# Mutating a minibinder against an AA1-like protein

The target is an AA1-like domain-containing protein from Hymenoscyphus: MLFKNMMVFTVLVASVLASPTPDPKRKKSKNKKKGDVIVYTCDNSVGEFDIEQEWATAAVTEGGPVEGVNVFPFIFTTTYQFPEADARCNEKDQPLLTYPVRKDGSLVLKAESADPTTPVRVAYLKLDGTTLCGVISHVNEDENGRGSGELAPCQL

The starting design is a 91-residue minibinder: QEYRVSPELREIFRLRTFRYLARRGYDVDEPLPERDKEILIDLFIAYARAEARRAGEPVGKLSREERRRLRALGRRVLEEELREYRREHGQ

Structure prediction before any mutation:
């Protein structure tokens, strides 16, 4: 009885997760406009905000594949998944790197990244130093933009 | 809002472009793939926004026209840097 209920709950949870309600007015995914902006939506203690994918890509490129010494990028391991990412991003023991991303899309220079004053990070594959896995944010943010607490994924 | 290509911005972008190309093993006798160009253009724009922020200028959302102009500027600067890279590594 209990195992049957657990299996039913597992299936129901997967069904709920697979039940999106897309906005019918949204048309960015159809490639109808070359200039359309792809965004990750983050939510933390100061509210919701968007991070443009281009800003994340630039942060990955600045960070590169070599772990920093007292500066970003840093090794990242997580127990959560990046469902929209390259499958390697979700492989057991796959090393990822993080690099900070500002909410205004201005680049955080690598030499200045020891105190990035943003709660937002991009996660990417260390293996190639180029494959974007996702955008994540600290759940708390102070008045100066410094993040604290756990990191949570932003939604694509 | 207008973005400028300062000598400092140009120098930083050149160094990062050269690092990217070397890391990728770019063959100077071949065209650079469009995906790599798009990545470097994104980098250029992010540097330009960082320069504007440092100068105290507003760094807001780009209109479609501003985005198109800034990407076109970044592509032109990138093509100049690619010619320099090829000249230094392919001759």
């Amino acid at each position: 009885m209990l195992f049957k209920n657990m299996m039913v709950f597992t299936v129901l949870v997967a069904s709920v997760l697979a039940s999106p309600t897309p906005d019918p007015k949204r048309k960015k995914s159809k490639n109808k406009k070359k200039g359309d902006v792809i965004v990750y939506t983050c939510d933390n203690s100061v509210g919701e905000f968007d991070i443009e994918q281009e800003w994340a890509t630039a942060a990955v490129t600045e960070g590169g594949p070599v772990e920093g010494v007292n500066v970003f990028p840093f090794i990242f391991t997580t127990t959560y998944q990046f469902p929209e990412a390259d499958a390697r991003c979700n492989e057991k023991d796959q090393p990822l790197l993080t690099y900070p991303v500002r909410k205004d899309g201005s680049l955080v220079l690598k030499a200045e990244s020891a105190d990035p004053t943003t709660p937002v990070r991009v996660a990417y594959l260390k293996l190639d130093g180029t494959t974007l896995c996702g955008v994540i944010s600290h759940v708390n943010e102070d008045e100066n933009g410094r993040g604290s607490g756990e990191l949570a994924p932003c939604q694509l | 809002q207008e973005y400028r290509v300062s000598p400092e911005l140009r120098e930083i972008f050149r160094l990062r472009t050269f690092r990217y190309l070397a890391r990728r093993g770019y063959d100077v006798d071949e065209p650079l793939p469009e995906r790599d160009k798009e990545i470097l253009i994104d980098l250029f724009i992010a540097y330009a926004r960082a320069e504007a922020r440092r100068a105290g200028e507003p760094v807001g959302k780009l209109s479609r026209e501003e985005r198109r102009r800034l990407r076109a500027l970044g592509r032109r600067v990138l093509e100049e840097e690619l010619r320099e890279y090829r000249r230094e590594h392919g001759q």

The site includes a helical stretch of the target from Glu54 to Glu62 and a loop around Leu107. Binder helix 2 lies across both, while helix 1 reaches the target's Glu62 and Pro65, and helix 3 pairs arginines with the target's Glu52 and Glu54. All structures and outcomes here come from computation, not from an assay.

Each mutant is made from the best design so far and compared with it.

## Helix 2 and the loop that follows

A50D replaces a helix 2 alanine that rests against the target's Ser106 and Leu107. With this mutation, the complex is predicted to form more readily, and Asp50 is carried forward. The aspartate still touches Leu107 and forms a salt bridge with the target's Arg102. As the binder shifts, its Arg54 pairs with target Glu112 and its Arg53 loses a bridge to target Asp104. Better charge matching along the target loop probably explains the gain.

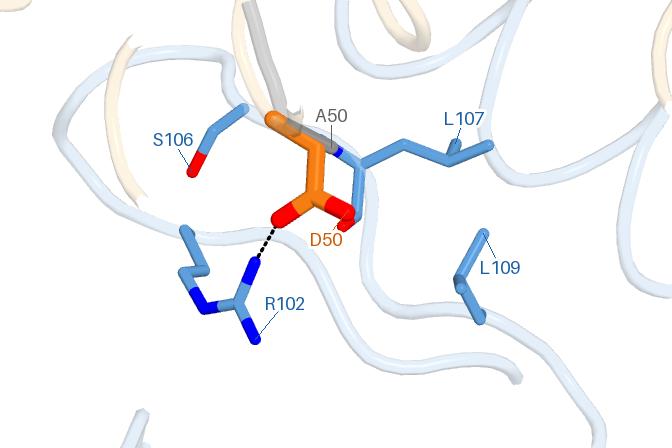
A50D, with the old side chain in gray, the new one in orange, and target Arg102, Ser106, Leu107 and Leu109 in blue. Each close-up shows one of several predicted models, with close polar atoms joined by dashes; the text counts only contacts that most of the models share.

K61R changes a binder loop lysine that has no lasting contact with the target. It is predicted to be roughly neutral for binding, so lysine stays. In a shifted pose, Arg61 bridges to target Glu52 and binder Arg67 meets target Val37. The cost of ordering a flexible side chain may offset the new salt bridge.

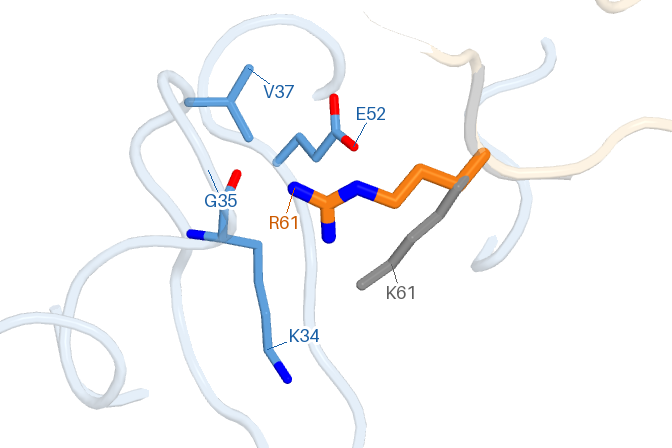
K61R near target Lys34, Gly35, Val37 and Glu52.

Y47F removes the hydroxyl from a helix 2 tyrosine that hydrogen-bonds to target Glu62 and lies against target Leu107 and Leu109. This mutant is predicted to win on binding and becomes the best design so far. Phe47 keeps both leucine contacts, binder Leu43 now reaches Leu107, and binder Arg19 is no longer near the like-charged target Lys110. A purely nonpolar ring may suit this patch because a hydroxyl must shed water to enter an interface, a cost that a hydrogen bond does not always repay.

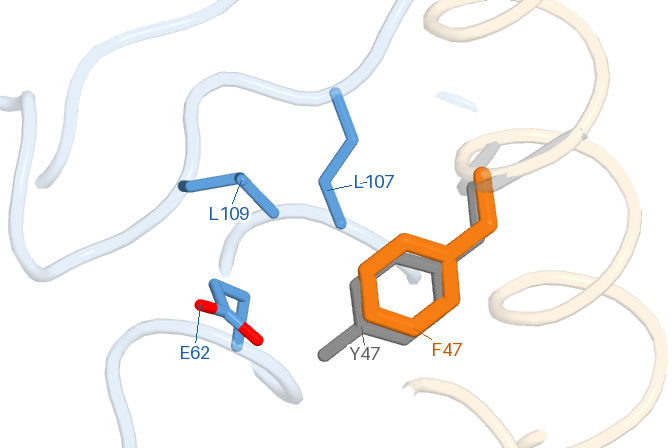
Y47F beside target Glu62, Leu107 and Leu109.

R54E reverses the charge of the helix 2 arginine paired with target Glu112. The complex is expected to form far less readily, and the mutation is dropped. The binder shifts, and its new glutamate sits near Glu112, so repulsion likely replaces attraction.

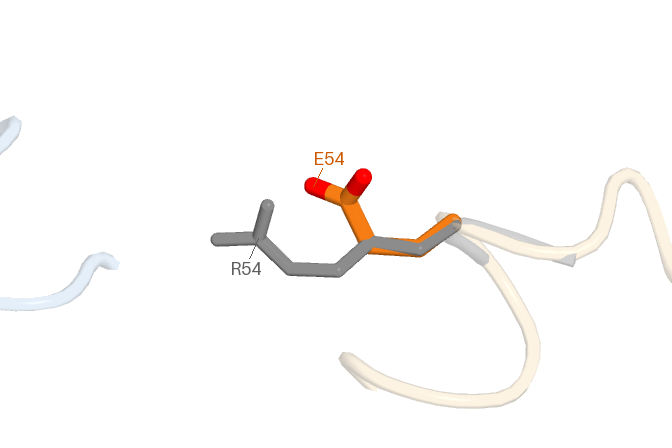
R54E, with the old binder overlaid on the new pose and no target residue near enough to draw.

## The Leu107 and Pro65 loops of the target

A46L enlarges a helix 2 alanine that both touches target Leu107 and shares a backbone hydrogen bond with it. The mutation is predicted to be highly detrimental to binding, so alanine remains. The mutant cannot be placed reliably on the target. Where two backbones come this close, there is probably little room for leucine.

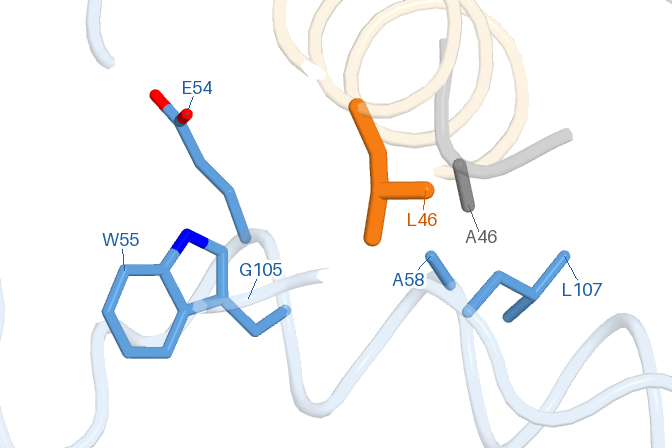
A46L among target Glu54, Trp55, Ala58, Gly105 and Leu107.

R23I puts isoleucine on helix 1, where arginine leans on target Pro65. Against the best design so far, the prediction is a near tie on binding, and Arg23 stays. Isoleucine keeps the proline contact, suggesting that either side chain offers enough hydrocarbon surface. A shift also brings binder Tyr20 onto target Thr130 and binder Arg19 back near target Lys110.

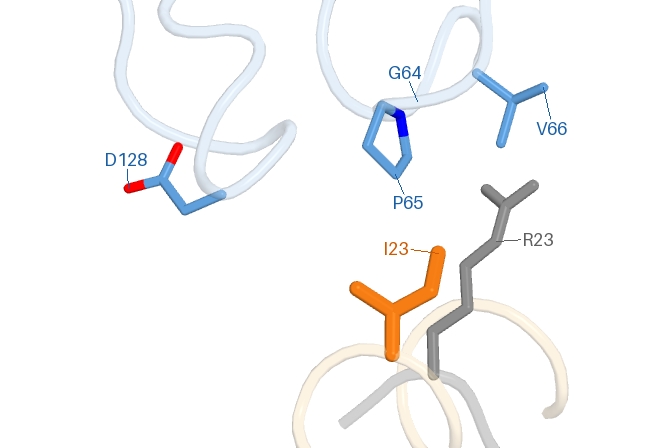
R23I near target Gly64, Pro65, Val66 and Asp128.

R49Q replaces a helix 2 arginine that hydrogen-bonds to the target backbone at Asp104 and runs along the adjoining Gly105 and Ser106. The complex is predicted to form far less readily, so the mutant is set aside. No dependable pose emerges. Glutamine may lack the reach or positive charge that suits this loop.

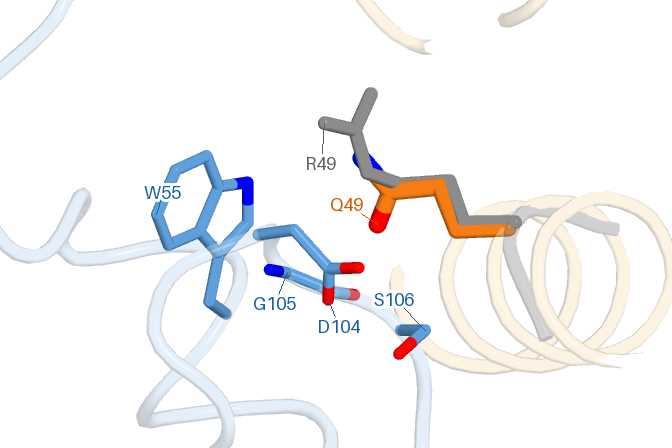
R49Q overlaid on the earlier pose, with target Trp55, Asp104, Gly105 and Ser106.

R49N swaps the same arginine for a shorter amide. It is predicted to be detrimental to binding, though less so than glutamine, and is not kept. Asn49 touches target Gly105 and Ser106 and hydrogen-bonds to the Gly105 backbone. The binder shifts: its Gly60 makes a backbone hydrogen bond with target Asp104, and its Lys61 meets the target's Trp55 and pairs with the target's own Asp50. These additions apparently fail to make up for arginine.

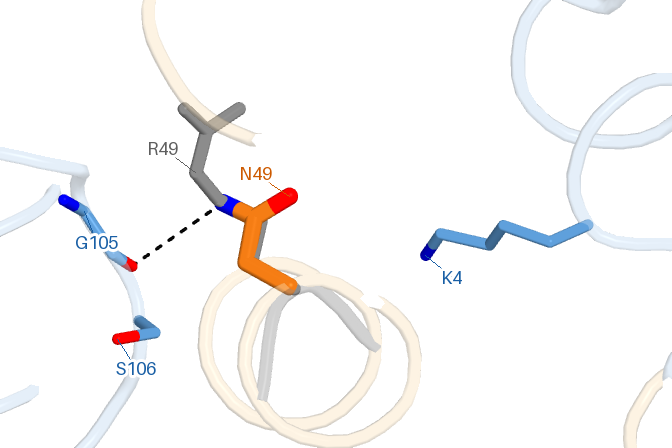
R49N near target Lys4, Gly105 and Ser106.

A46E introduces an acid where the binder's alanine sits against target Leu107. This mutant is expected to lose heavily on binding and is discarded. Its position on the target is uncertain. Since a charged and a nonpolar replacement fare alike, size is the likeliest shared problem.

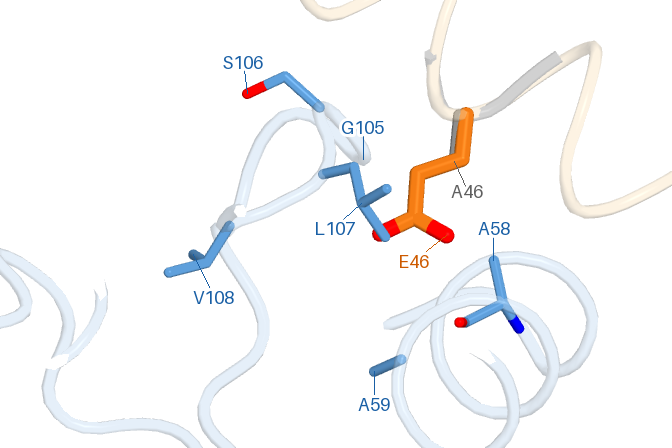
A46E overlaid on the earlier pose, with target Ala58, Ala59 and Gly105 through Val108.

## Acidic side chains around the site

R54S puts a small polar residue in place of the binder arginine that bridges to target Glu112. The modelled complex forms far less readily, so arginine stays. Serine makes no persistent target contact. As it brings no repulsion, losing the arginine seems costly in itself.

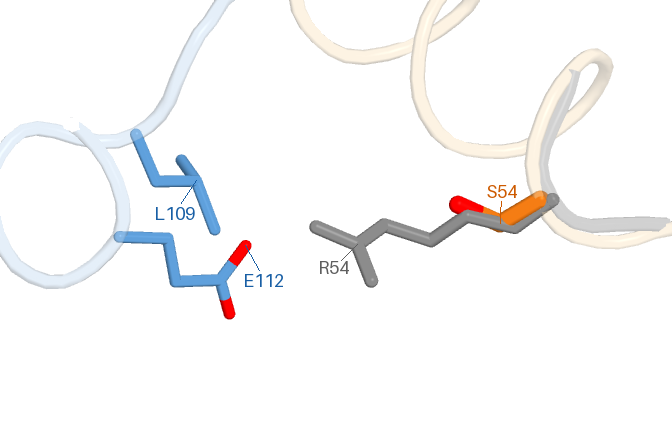
R54S with target Leu109 and Glu112.

D42H replaces a helix 2 aspartate that lies against the like-charged target Glu54. It is predicted to be about neutral for binding and is not adopted. In a shifted pose, histidine still touches Glu54, without the pairing of like charges. The contacts do not explain why this relief brings no gain.

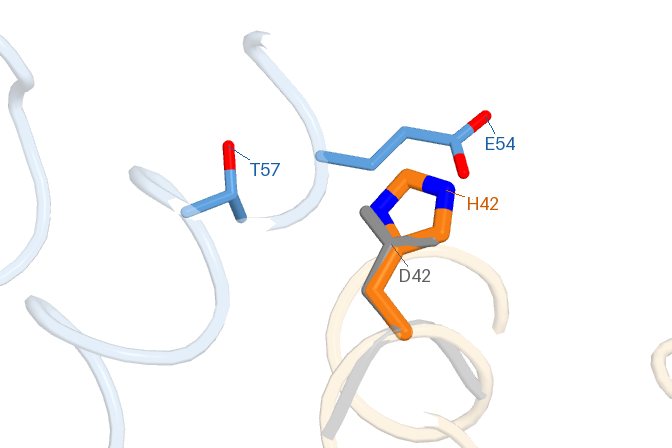
D42H beside target Glu54 and Thr57.

R54N substitutes a neutral amide for the binder's salt-bridge partner of target Glu112. Against the best design so far, it is predicted to lose on binding by a wide margin and is dropped. Asparagine finds no stable partner, although binder Arg53 regains its bridge to target Asp104. Glutamate, serine and asparagine together suggest that this position needs a long, positive side chain.

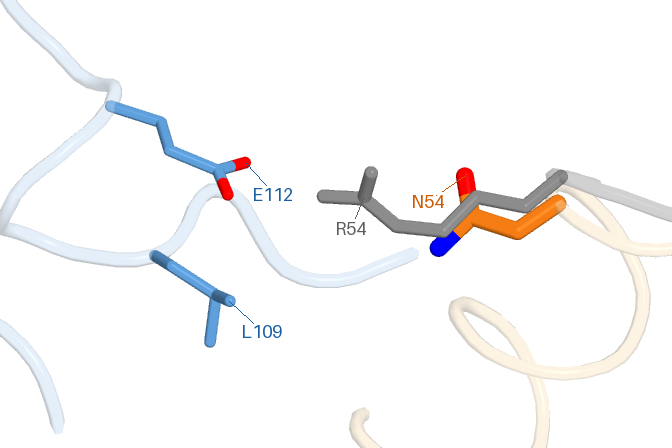
R54N with target Leu109 and Glu112.

V59H changes a binder loop valine that rests on target Asp104. The complex is expected to form far less readily, and valine is retained. Histidine keeps the contact and adds a hydrogen bond to Asp104. The binder moves, its Tyr20 reaching target Thr130 and its Arg53 leaving target Ser106. The larger ring may unsettle the fit, but these contacts do not account for so large a loss.

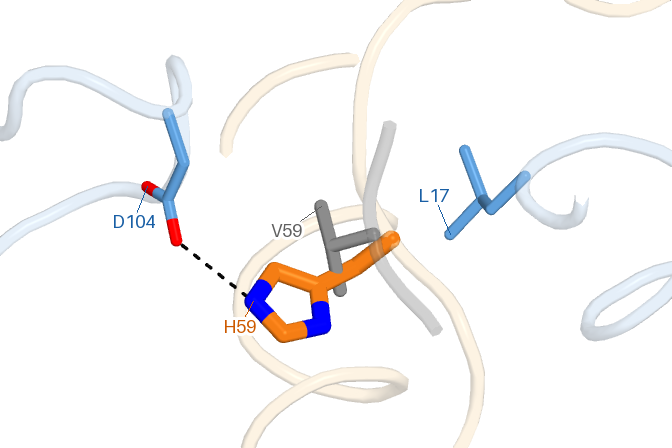
V59H near target Leu17 and Asp104.

R67E reverses the charge of a helix 3 arginine that forms a salt bridge with target Glu54. It is predicted to be strongly detrimental to binding and is rejected. There is no trustworthy pose to inspect, but a glutamate would probably be repelled by this acidic patch.

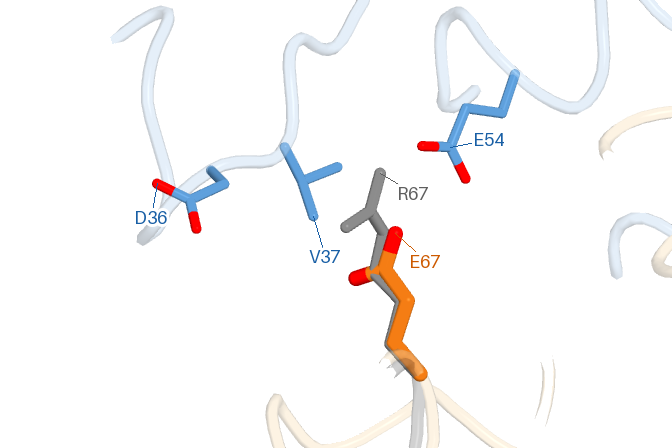
R67E overlaid on the earlier pose, with target Asp36, Val37 and Glu54.

## The target threonines facing helix 2

I39H replaces a helix 2 isoleucine nestled against target Thr57 and Thr61. The mutant is predicted to win on binding, and His39 is carried forward. Histidine trades those contacts for a hydrogen bond to the target backbone at Thr130. The binder resettles, bringing its Tyr20 and Arg24 against Thr130 and letting its Asp42 hydrogen-bond to Thr57.

In exchange, binder Ala46 and Arg49 lose their hydrogen bonds to the target backbone, and binder Phe47 leaves target Leu109. The benefit plausibly comes from this whole rearrangement toward Thr130, beyond the new histidine bond alone.

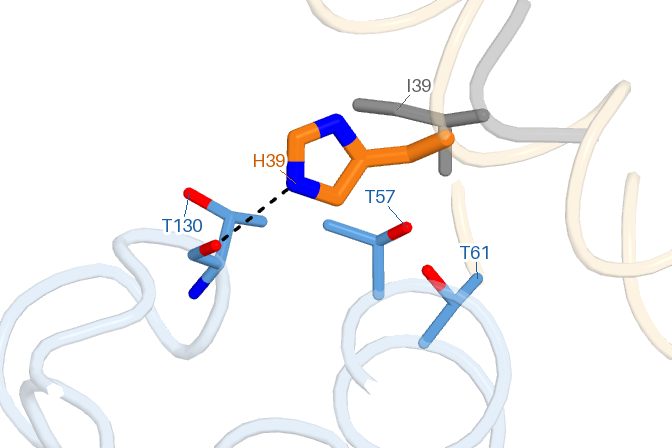
I39H among target Thr57, Thr61 and Thr130.

R35M changes a helix 2 arginine that hydrogen-bonds to target Thr130 and Thr131. With methionine here, the complex is predicted to form far less readily, so Arg35 stays. The mutant has no well-defined placement. Methionine is long and flexible but cannot donate these hydrogen bonds, which may help anchor this part of the helix.

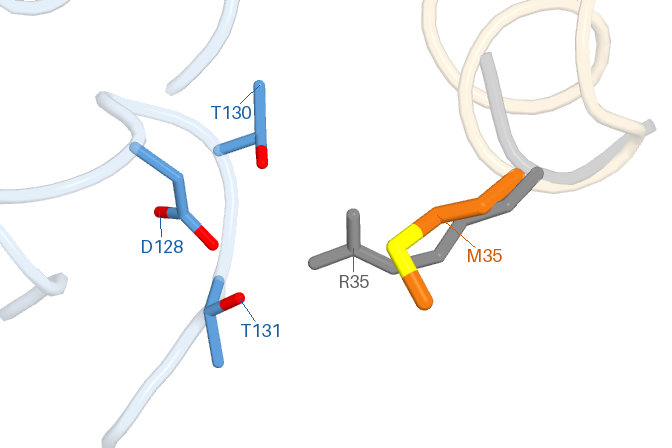
R35M overlaid on the earlier pose, with target Asp128, Thr130 and Thr131.

## The whole interface

The best design overall combines I39H, Y47F and A50D. It has a confidently modelled interface and is predicted to bind far better than the starting design.

Its sequence is: QEYRVSPELREIFRLRTFRYLARRGYDVDEPLPERDKEHLIDLFIAFARDEARRAGEPVGKLSREERRRLRALGRRVLEEELREYRREHGQ

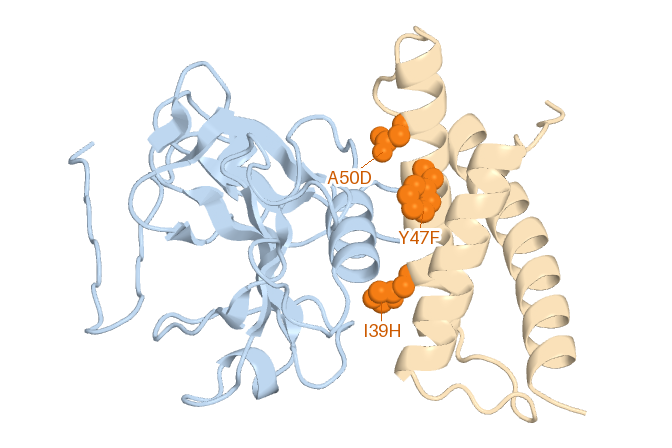
The final complex, with the target in pale blue, the binder in pale orange and the I39H, Y47F and A50D side chains as orange spheres.

At the centre, the predictions favor nonpolar binder side chains around target Leu107: Leu43, Phe47 without a hydroxyl, and a small Ala46. Beside them they favor aspartate at binder position 50, which first pairs with target Arg102 but in the final complex hydrogen-bonds to the Leu107 backbone. Toward target Thr130, they favor side chains that can donate hydrogen bonds, the binder's Arg35 and His39.

Around this centre, binder arginines meet target acids: Arg16 and Arg19 pair with Glu62, Arg64 with Asp36, Arg67 with Glu52 and Glu54, and Arg71 with Glu54. Of these, only Arg67 is tested by mutation. The predictions also favor keeping binder Arg49, Arg54 and Val59, although that evidence precedes I39H and none holds a steady contact in the final pose.

The changes to avoid on the binder are bulk at position 46, histidine at 59, and loss of arginine at 35, 49, 54 or 67. An extra salt bridge or hydrogen bond alone is no guarantee of better predicted binding.